Client: How does a small binder grip a surface where greasy side chains lie among so many charges?

Consultant: That is the problem posed by this reverse transcriptase zinc-binding domain-containing protein from Mytilus coruscus. Nonpolar groups need cover, while charges need partners or water. All structures and binding changes here are computed, with no measurement to confirm them.

Client: Here is the target: MEDKSTLKQCNIQILKIHEVHPVWRILPPITYEVKKANIKARFLTGTYLLQEHIQRFNGNSDEQKCLLCQIEQEDLIQFLLRCPALNEQRQKVFPALKQAILCNIGQNKWQEHFTGNKELLMQVIIDSSKVRENILILNDETSTEIERISRKLCYDLHCGRTLLHKRMAVARQFEAKDPGCKD

And the starting minibinder: QILTFESLSPEDKKLYKAGKRLVSFSSGDPVKRYENYSKQIDDEDAKIINKLAVKGVKIYEAVQASQ

Computed backbone of the complex, before any changes:
């Protein structure tokens, strides 16, 4: 029997290029936090499969529309920031992320850098350590707070998307089994 | 004249389908919930999507009320 209570399985070998990635450096050794970090790691590595990726793989670029809201293409920015079907999950977490950033940089720098800049906001959510120091000045406490909130945001959105996809699959199966009700 | 799905423009049929799905996912008032979020995010694309989602919900509800 081997004692593996350390963070070796979440170790820095995967992130060697950046020495110690903030997701793993400040991650508490708690199963639920590790679970959330693993989901966020899929965004970091580009392996989280959205309709943009699934439909390109199948050669069907015209069918990249988000299955939940059916209004626009499902890409990472739409998933993290815009999909109306996930607003319930997003509303519970995003204000805390915004507040943590505002406490760090103040309203003026928020308006200068983040207003109208969805790519920068996405970068903070995916990996705050790659944001330039003149925009977001991180010490260990601030990094820990922002990364904890971003892990929760990513995870809650993932769980919401998974639940709603299951709900749709059940509904489509039920409708297909009742072909005679056409009044 | 009764408002039906078949009487909708092609664009409004697409929004009706989005609205129907969004209503089916919500445990409360999805229009108010999305409007609240759009105030917190400074992204014009998100505001446009919010307006389309609200329009879809309202089209769906108007058709349902006509039946």
């Amino acid at each position: 029997m081997e004692d593996k209570s350390t963070l070796k399985q979440c170790n820095i070998q995967i992130l060697k290029i950046h020495e110690v990635h903030p997701v793993w450096r400040i991650l508490p050794p708690i199963t639920y936090e590790v679970k959330k970090a693993n989901i966020k790691a899929r965004f970091l590595t580009g392996t989280y499969l959205l309709q943009e990726h699934i439909q390109r793989f199948n050669g069907n670029s015209d069918e990249q529309k988000c299955l939940l809201c059916q209004i626009e293409q499902e890409d990472l920015i739409q998933f993290l920031l815009r999909c109306p079907a996930l607003n319930e999950q997003r509303q519970k977490v995003f204000p805390a992320l915004k507040q943590a950033i505002l406490c760090n940089i103040g309203q003026n720098k928020w308006q200068e850098h983040f207003t109208g800049n969805k790519e920068l906001l996405m970068q903070v959510i995916i990996d705050s350590s790659k944001v330039r120091e003149n925009i977001l000045i991180l010490n260990d406490e601030t990094s820990t707070e922002i990364e904890r909130i971003s892990r929760k945001l990513c995870y809650d959105l993932h769980c919401g998307r998974t639940l709603l996809h299951k709900r749709m699959a059940v509904a489509r199966q039920f409708e297909a089994k009742d072909p005679g009700c056409k009044d | 004249q009764i408002l039906t799905f078949e009487s909708l423009s092609p664009e409004d049929k697409k929004l009706y389908k989005a609205g129907k799905r969004l209503v089916s996912f919500s445990s409360g008032d999805p229009v108010k919930r999305y409007e609240n979020y759009s105030k917190q995010i400074d992204d014009e694309d998100a505001k446009i999507i919010n307006k389309l989602a609200v329009k879809g919900v309202k089209i769906y509800e108007a058709v349902q009320a006509s039946q």

Take the binder mutations Ala46Glu + Ile49Leu + Ala53Ser.

Consultant: These lie in helix 3. Ala46 touches the target's Arg82, Ile49 its Ile71, Glu72 and Pro84, and Ala53 its Pro84. The variant scores far below the start, with no reliable placement. The fit around Pro84 may be sensitive to shape.

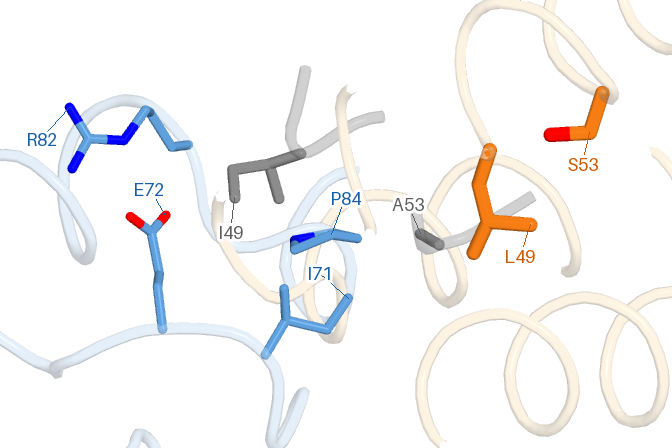
Ile49Leu and Ala53Ser overlaid on the earlier pose near Ile71 and Pro84, with old side chains gray, new ones orange and target residues blue. Each close-up shows one of several predicted models, with close polar atoms joined by dashes; the text counts only contacts that most of the models share.

Client: And Leu22Val + Asp43Gln + Leu52Ala?

Consultant: Leu22 meets the target's Cys69 and Ala85, Asp43 grazes Arg82 and Lys118, and Leu52 covers Ile71. The modelled interface deteriorates sharply, leaving the pose uncertain. Shortening both leucines may sacrifice nonpolar contact.

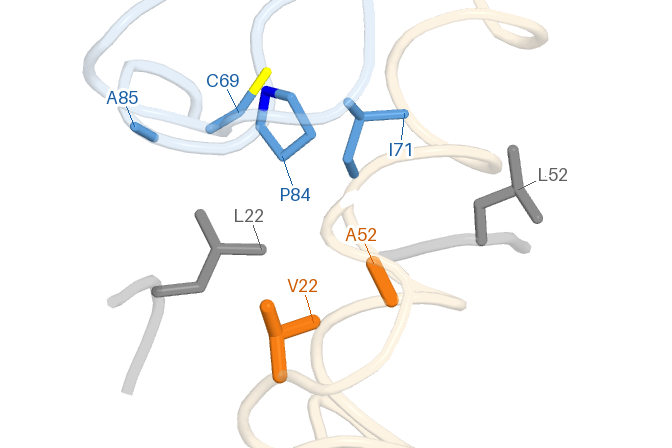
Leu22Val and Leu52Ala overlaid on the earlier pose near Cys69, Ile71 and Ala85.

Client: What about Phe25Trp + Arg33Lys + Asp43Glu?

Consultant: Phe25 rests against the target's Leu68, Ala85, Leu164, Arg167 and Met168. Arg33 meets Glu88 and bonds through its backbone to Gln91, while Asp43 is peripheral. This comes out far behind in the prediction, without a dependable pose. Tryptophan could be too bulky at 25.

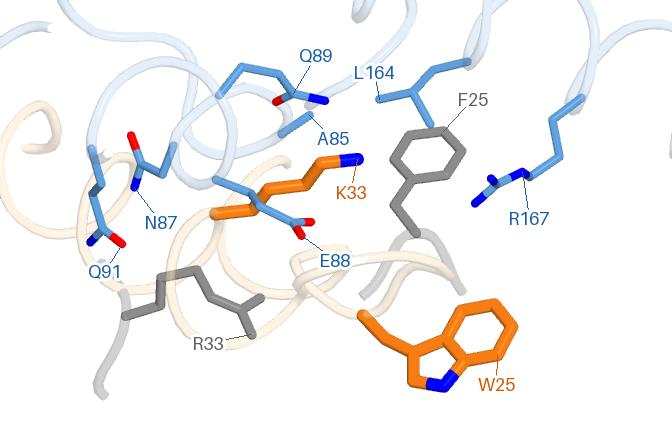
Phe25Trp and Arg33Lys overlaid on the earlier pose near Glu88, Gln91 and Leu164.

Client: Ala18Arg + Tyr37Trp?

Consultant: Ala18, in helix 1, touches the target's Ile71. Tyr37, in helix 2, lies against Asn87, Arg90, Gln91 and Phe94 and hydrogen-bonds to Leu81's backbone. The modelled interface improves, making this the working design. Arg18 adds hydrogen bonds to the backbone of Cys69 and Gln70, and Trp37 keeps tyrosine's contacts while also pressing against Leu81. Either gain could be responsible.

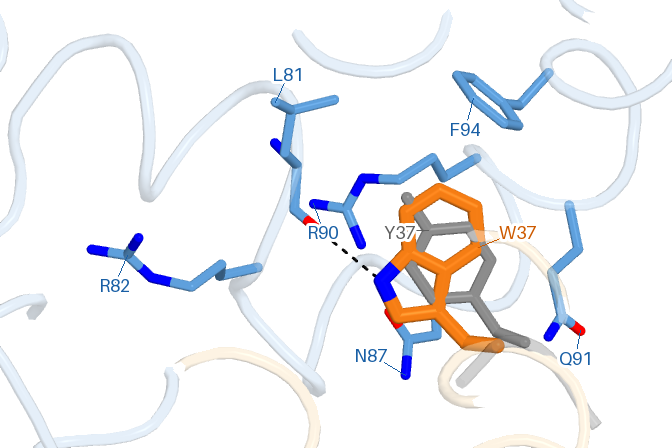
Tyr37Trp beside Leu81, Asn87, Arg90 and Phe94.

Client: Now Phe25Trp + Arg33Lys + Trp37Tyr?

Consultant: Phe25 still sits by the target's Leu68 and Leu164, Arg33 by Asn87 and Glu88, and Trp37 by Leu81 and Phe94. Predicted binding weakens greatly, with no trustworthy placement. Tyr37 was compatible with the starting pose, so suspicion falls on the recurring pair, Trp25 and Lys33.

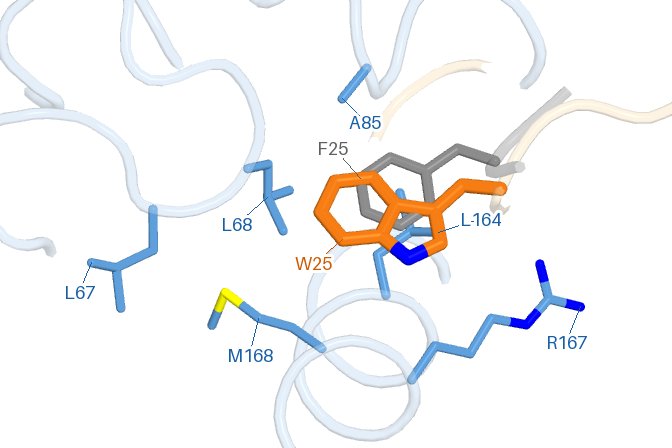
Phe25Trp near Leu68, Leu164 and Met168.

Client: How about Ser24Asn + Asp42Asn + Ile49Glu?

Consultant: Ser24 skims the target's Arg167, Asp42 meets Thr115 and Gly116 from a loop, and Ile49 covers Ile71, Glu72 and Pro84. The variant scores far below the working design, its pose unresolved. A carboxylate at 49 plausibly suits neither the nonpolar patch nor neighboring Glu72.

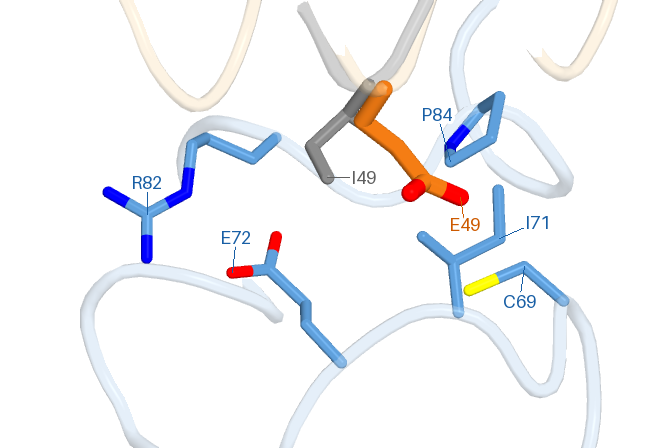
Ile49Glu overlaid on the earlier pose near Ile71, Glu72 and Pro84.

Client: Asp42Gly + Asp43Lys + Asn50Arg?

Consultant: Asp42 has those same loop contacts, Asp43 now forms a salt bridge with the target's Arg82, and Asn50 hydrogen-bonds to Asn87. The modelled interaction gets much weaker, and no convincing arrangement emerges. Trading acids for positive charge near Arg82 and Lys118 probably brings repulsion.

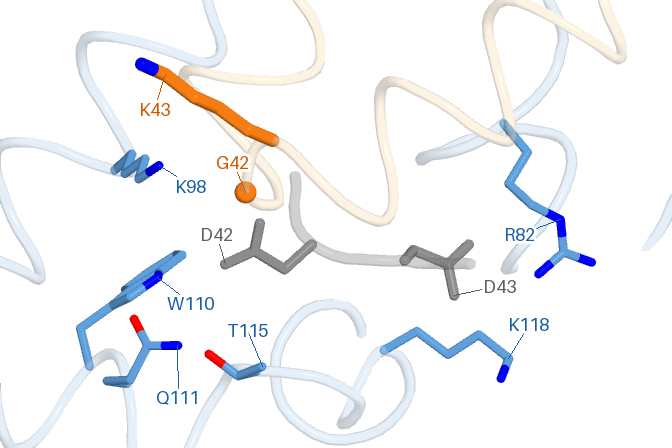
Asp42Gly and Asp43Lys overlaid on the earlier pose near Arg82, Thr115 and Lys118.

Client: What of Phe5Tyr + Arg33Gln?

Consultant: Phe5 has no lasting partner, while Arg33 touches the target's Asn87, Glu88 and Gln91. This comes out ahead in the prediction and becomes the working design. Tyr5 just brushes Lys182, and Gln33 retains the Glu88 contact and backbone bond to Gln91. These contacts do not explain the gain.

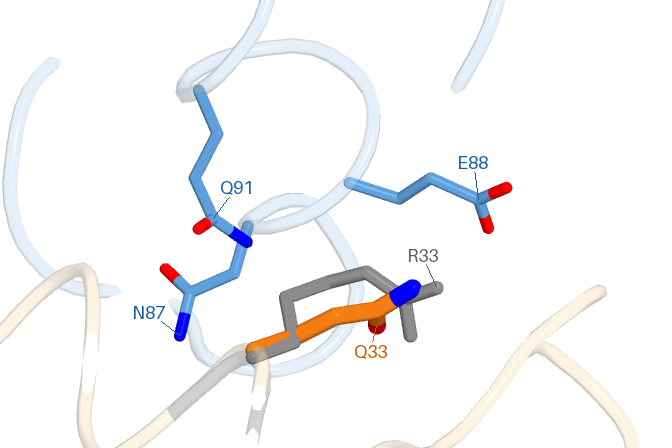
Arg33Gln beside Asn87, Glu88 and Gln91.

Client: Then Gln33Leu + Asn36His + Asn50Phe?

Consultant: Gln33 meets the target's Glu88 and Gln91, Asn36 grazes Gln91, and Asn50 bonds to Asn87. The modelled interface deteriorates badly, with no secure pose. Leucine and phenylalanine may cover polar groups without offering side-chain hydrogen bonds.

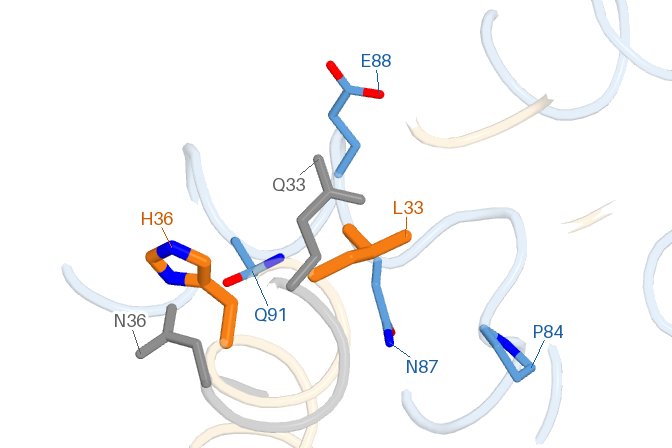
Gln33Leu and Asn36His overlaid on the earlier pose near Asn87, Glu88 and Gln91.

Client: Ser27Leu + Leu52Phe?

Consultant: Ser27, in a loop, hydrogen-bonds to the target's Glu88 through both backbone and side chain, and Leu52 rests on Ile71. The pair is predicted to weaken binding greatly. Leu27 hardly reaches Glu88, Phe52 finds no stable partner, and the binder's Arg18 loses its bond to Cys69. The lost hydroxyl and lost packing probably both cost something.

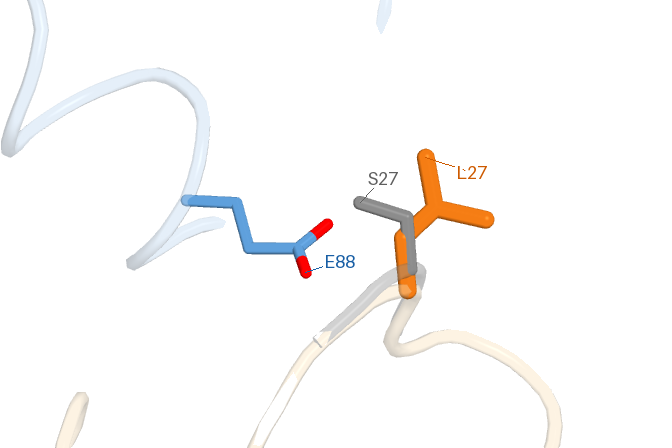
Ser27Leu beside Glu88.

Client: And Leu22Phe + Ile41Met?

Consultant: Leu22 touches the target's Ala85, and the loop residue Ile41 skims Leu121. This scores below the working design. Phe22 adds Cys69 and Pro84, and Met41 reaches Phe94 and Leu121. The binder's Asp45 gains a salt bridge to Lys118, but its Asp43 loses the one to Arg82. The contacts give no clear reason for the decline.

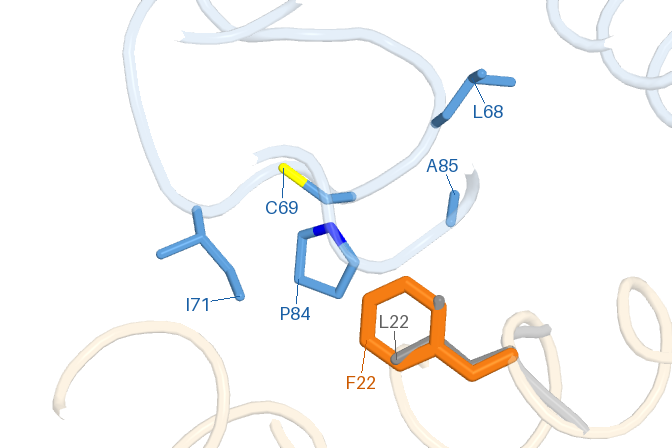
Leu22Phe beside Cys69, Pro84 and Ala85.

Client: Consider Lys20Arg + Gln40Leu + Ile49Val.

Consultant: Lys20 has no regular partner, Gln40 brushes the target's Gln91, Phe94, Pro95 and Lys98, and Ile49 meets Ile71, Glu72 and Pro84. The modelled interaction gets stronger, so all three enter the working design. Arg20 is still unengaged, Leu40 settles against Pro95 with a backbone bond to Lys98, and Val49 keeps Ile71 and Pro84. The binder's Asp45 also pairs with Lys118. A closer nonpolar fit may be the reason.

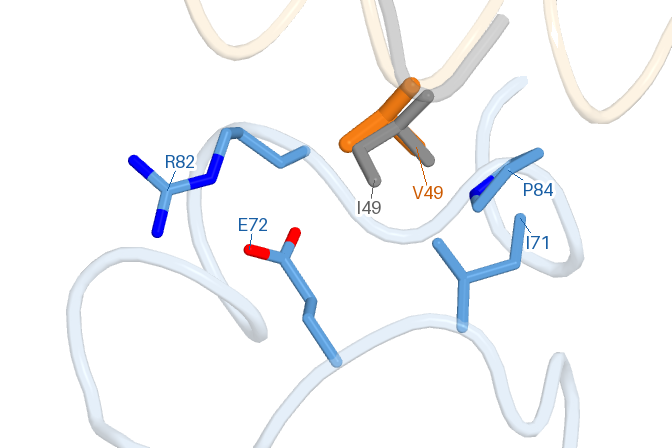
Ile49Val near Ile71, Glu72 and Pro84.

Client: Tyr16Glu + Trp37Phe?

Consultant: Tyr16 has no persistent contact, whereas Trp37 spans the target's Leu81, Asn87, Arg90, Gln91 and Phe94. The variant falls far behind in the prediction, its placement uncertain. Phenylalanine cannot make tryptophan's hydrogen bond to Leu81, though the new charge at 16 could also matter.

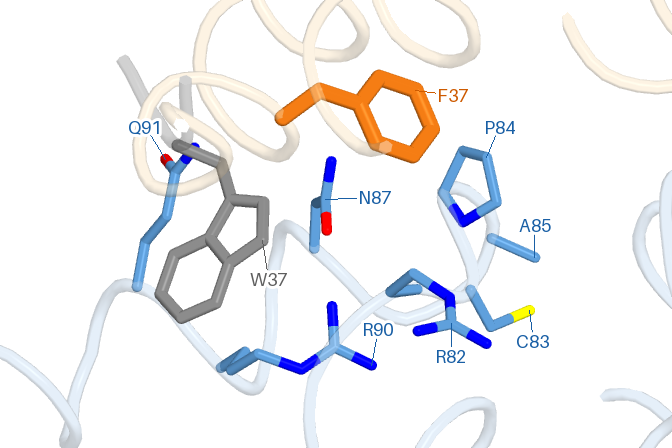
Trp37Phe overlaid on the earlier pose near Asn87, Arg90 and Gln91.

Client: What happens with Tyr34Leu + Trp37Met + Ala46Tyr?

Consultant: Tyr34 lies against the target's Pro84 and Asn87, Trp37 bonds to Leu81, and Ala46 touches Arg82. The prediction is essentially unchanged, and the working design stays. Leu34 keeps Pro84, Met37 keeps most of the packing without the bond, and Tyr46 replaces the binder's Asn50 in bonding to Asn87. So the Leu81 bond looks dispensable, at least with these accompanying mutations.

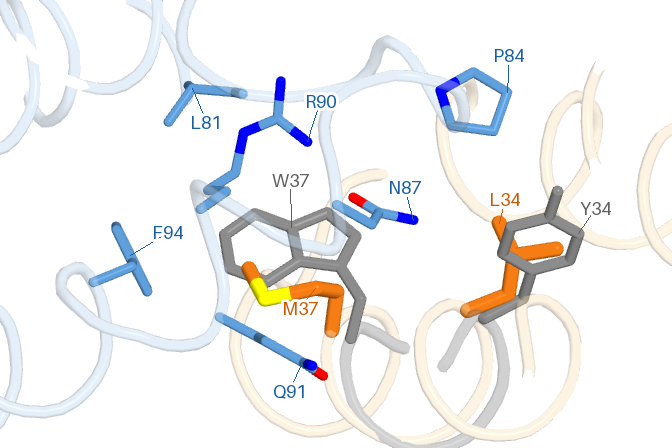
Trp37Met and Tyr34Leu near Pro84, Asn87 and Phe94.

Client: Ser24Tyr + Phe25Leu + Tyr34Ser?

Consultant: Ser24 only grazes the target's Arg167, Phe25 meets Leu68, Ala85, Leu164 and Met168, and Tyr34 covers Pro84 and Asn87. These are predicted to strengthen binding and join the working design. Tyr24 spreads over Val170, Ala171 and Phe174. Leu25 retains Leu68 and Leu164 and bonds through its backbone to Arg167, while Ser34 hydrogen-bonds to Asn87. The newly covered nonpolar patch is a likely contributor.

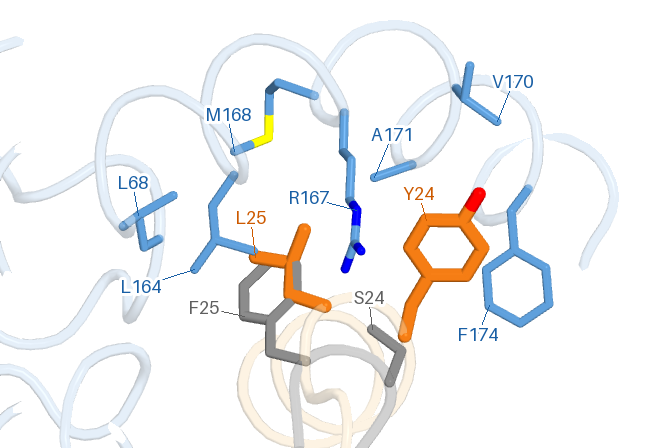
Phe25Leu and Ser24Tyr near Leu68, Leu164, Val170 and Phe174.

Client: And Arg20Lys + Asp45Glu?

Consultant: Arg20 now lies along the target's Phe174 and Glu175 and forms a salt bridge with Asp178. Asp45 pairs with Arg82 and Lys118. The modelled interface deteriorates severely. The binder shifts, neither new residue holds a partner, and its Tyr5, Tyr16 and Arg21 lose contacts too. Both charges are preserved, so reach and geometry seem to matter, although earlier designs tolerated Lys20.

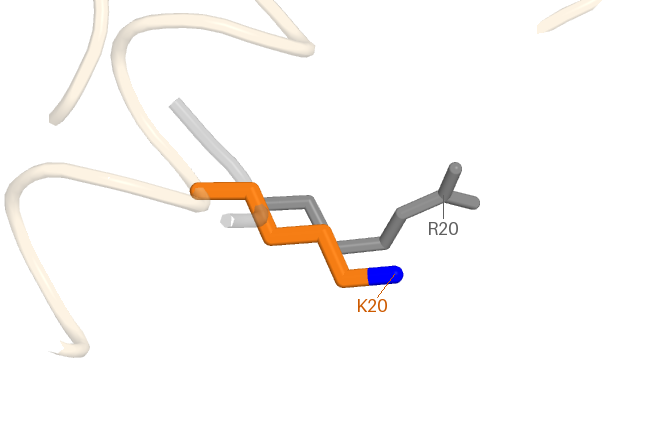
Arg20Lys with the old binder overlaid on the new pose, where no target residue is near enough to draw.

Client: Which design is best overall?

Consultant: The working design completed by Ser24Tyr + Phe25Leu + Tyr34Ser. It scores far above the start, with a confidently predicted interface.

Its sequence is: QILTYESLSPEDKKLYKRGRRLVYLSSGDPVKQSENWSKLIDDEDAKIVNKLAVKGVKIYEAVQASQ

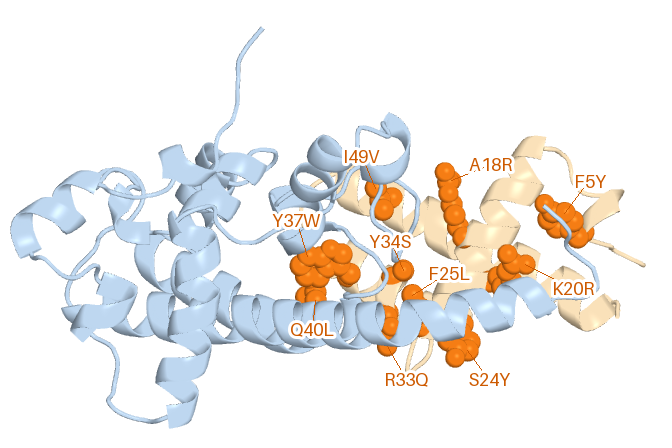
The final complex, with the target pale blue, the binder pale orange and side chains changed from the start as orange spheres.

Client: So what does this target want from a binder?

Consultant: The predictions favor nonpolar side chains of the right size, bordered by polar partners. In helix 1, the binder's Tyr24 covers the target's Val170 to Phe174 patch, and Leu25 covers Leu68 and Leu164. Arginines at 18, 20 and 21 engage Gln70's backbone, Asp178 and Glu175, respectively. Position 37 suits a large side chain against Arg90 and Phe94, with tryptophan retained and methionine tolerated. Aliphatic residues at 22, 40, 49, 52 and 53 cover the target's Ile71, Pro84, Ala85 and Pro95.

Polar residues at 27, 33, 34 and 50 face the target's Asn87 and Glu88, and aspartates at 42, 43 and 45 complement its Lys98, Arg82 and Lys118. The predictions discourage positive charge in that acidic stretch, an acid at 49, tryptophan at 25, and greasy replacements at 27, 33 or 50. Since every variant combines mutations, each single-position preference remains an inference.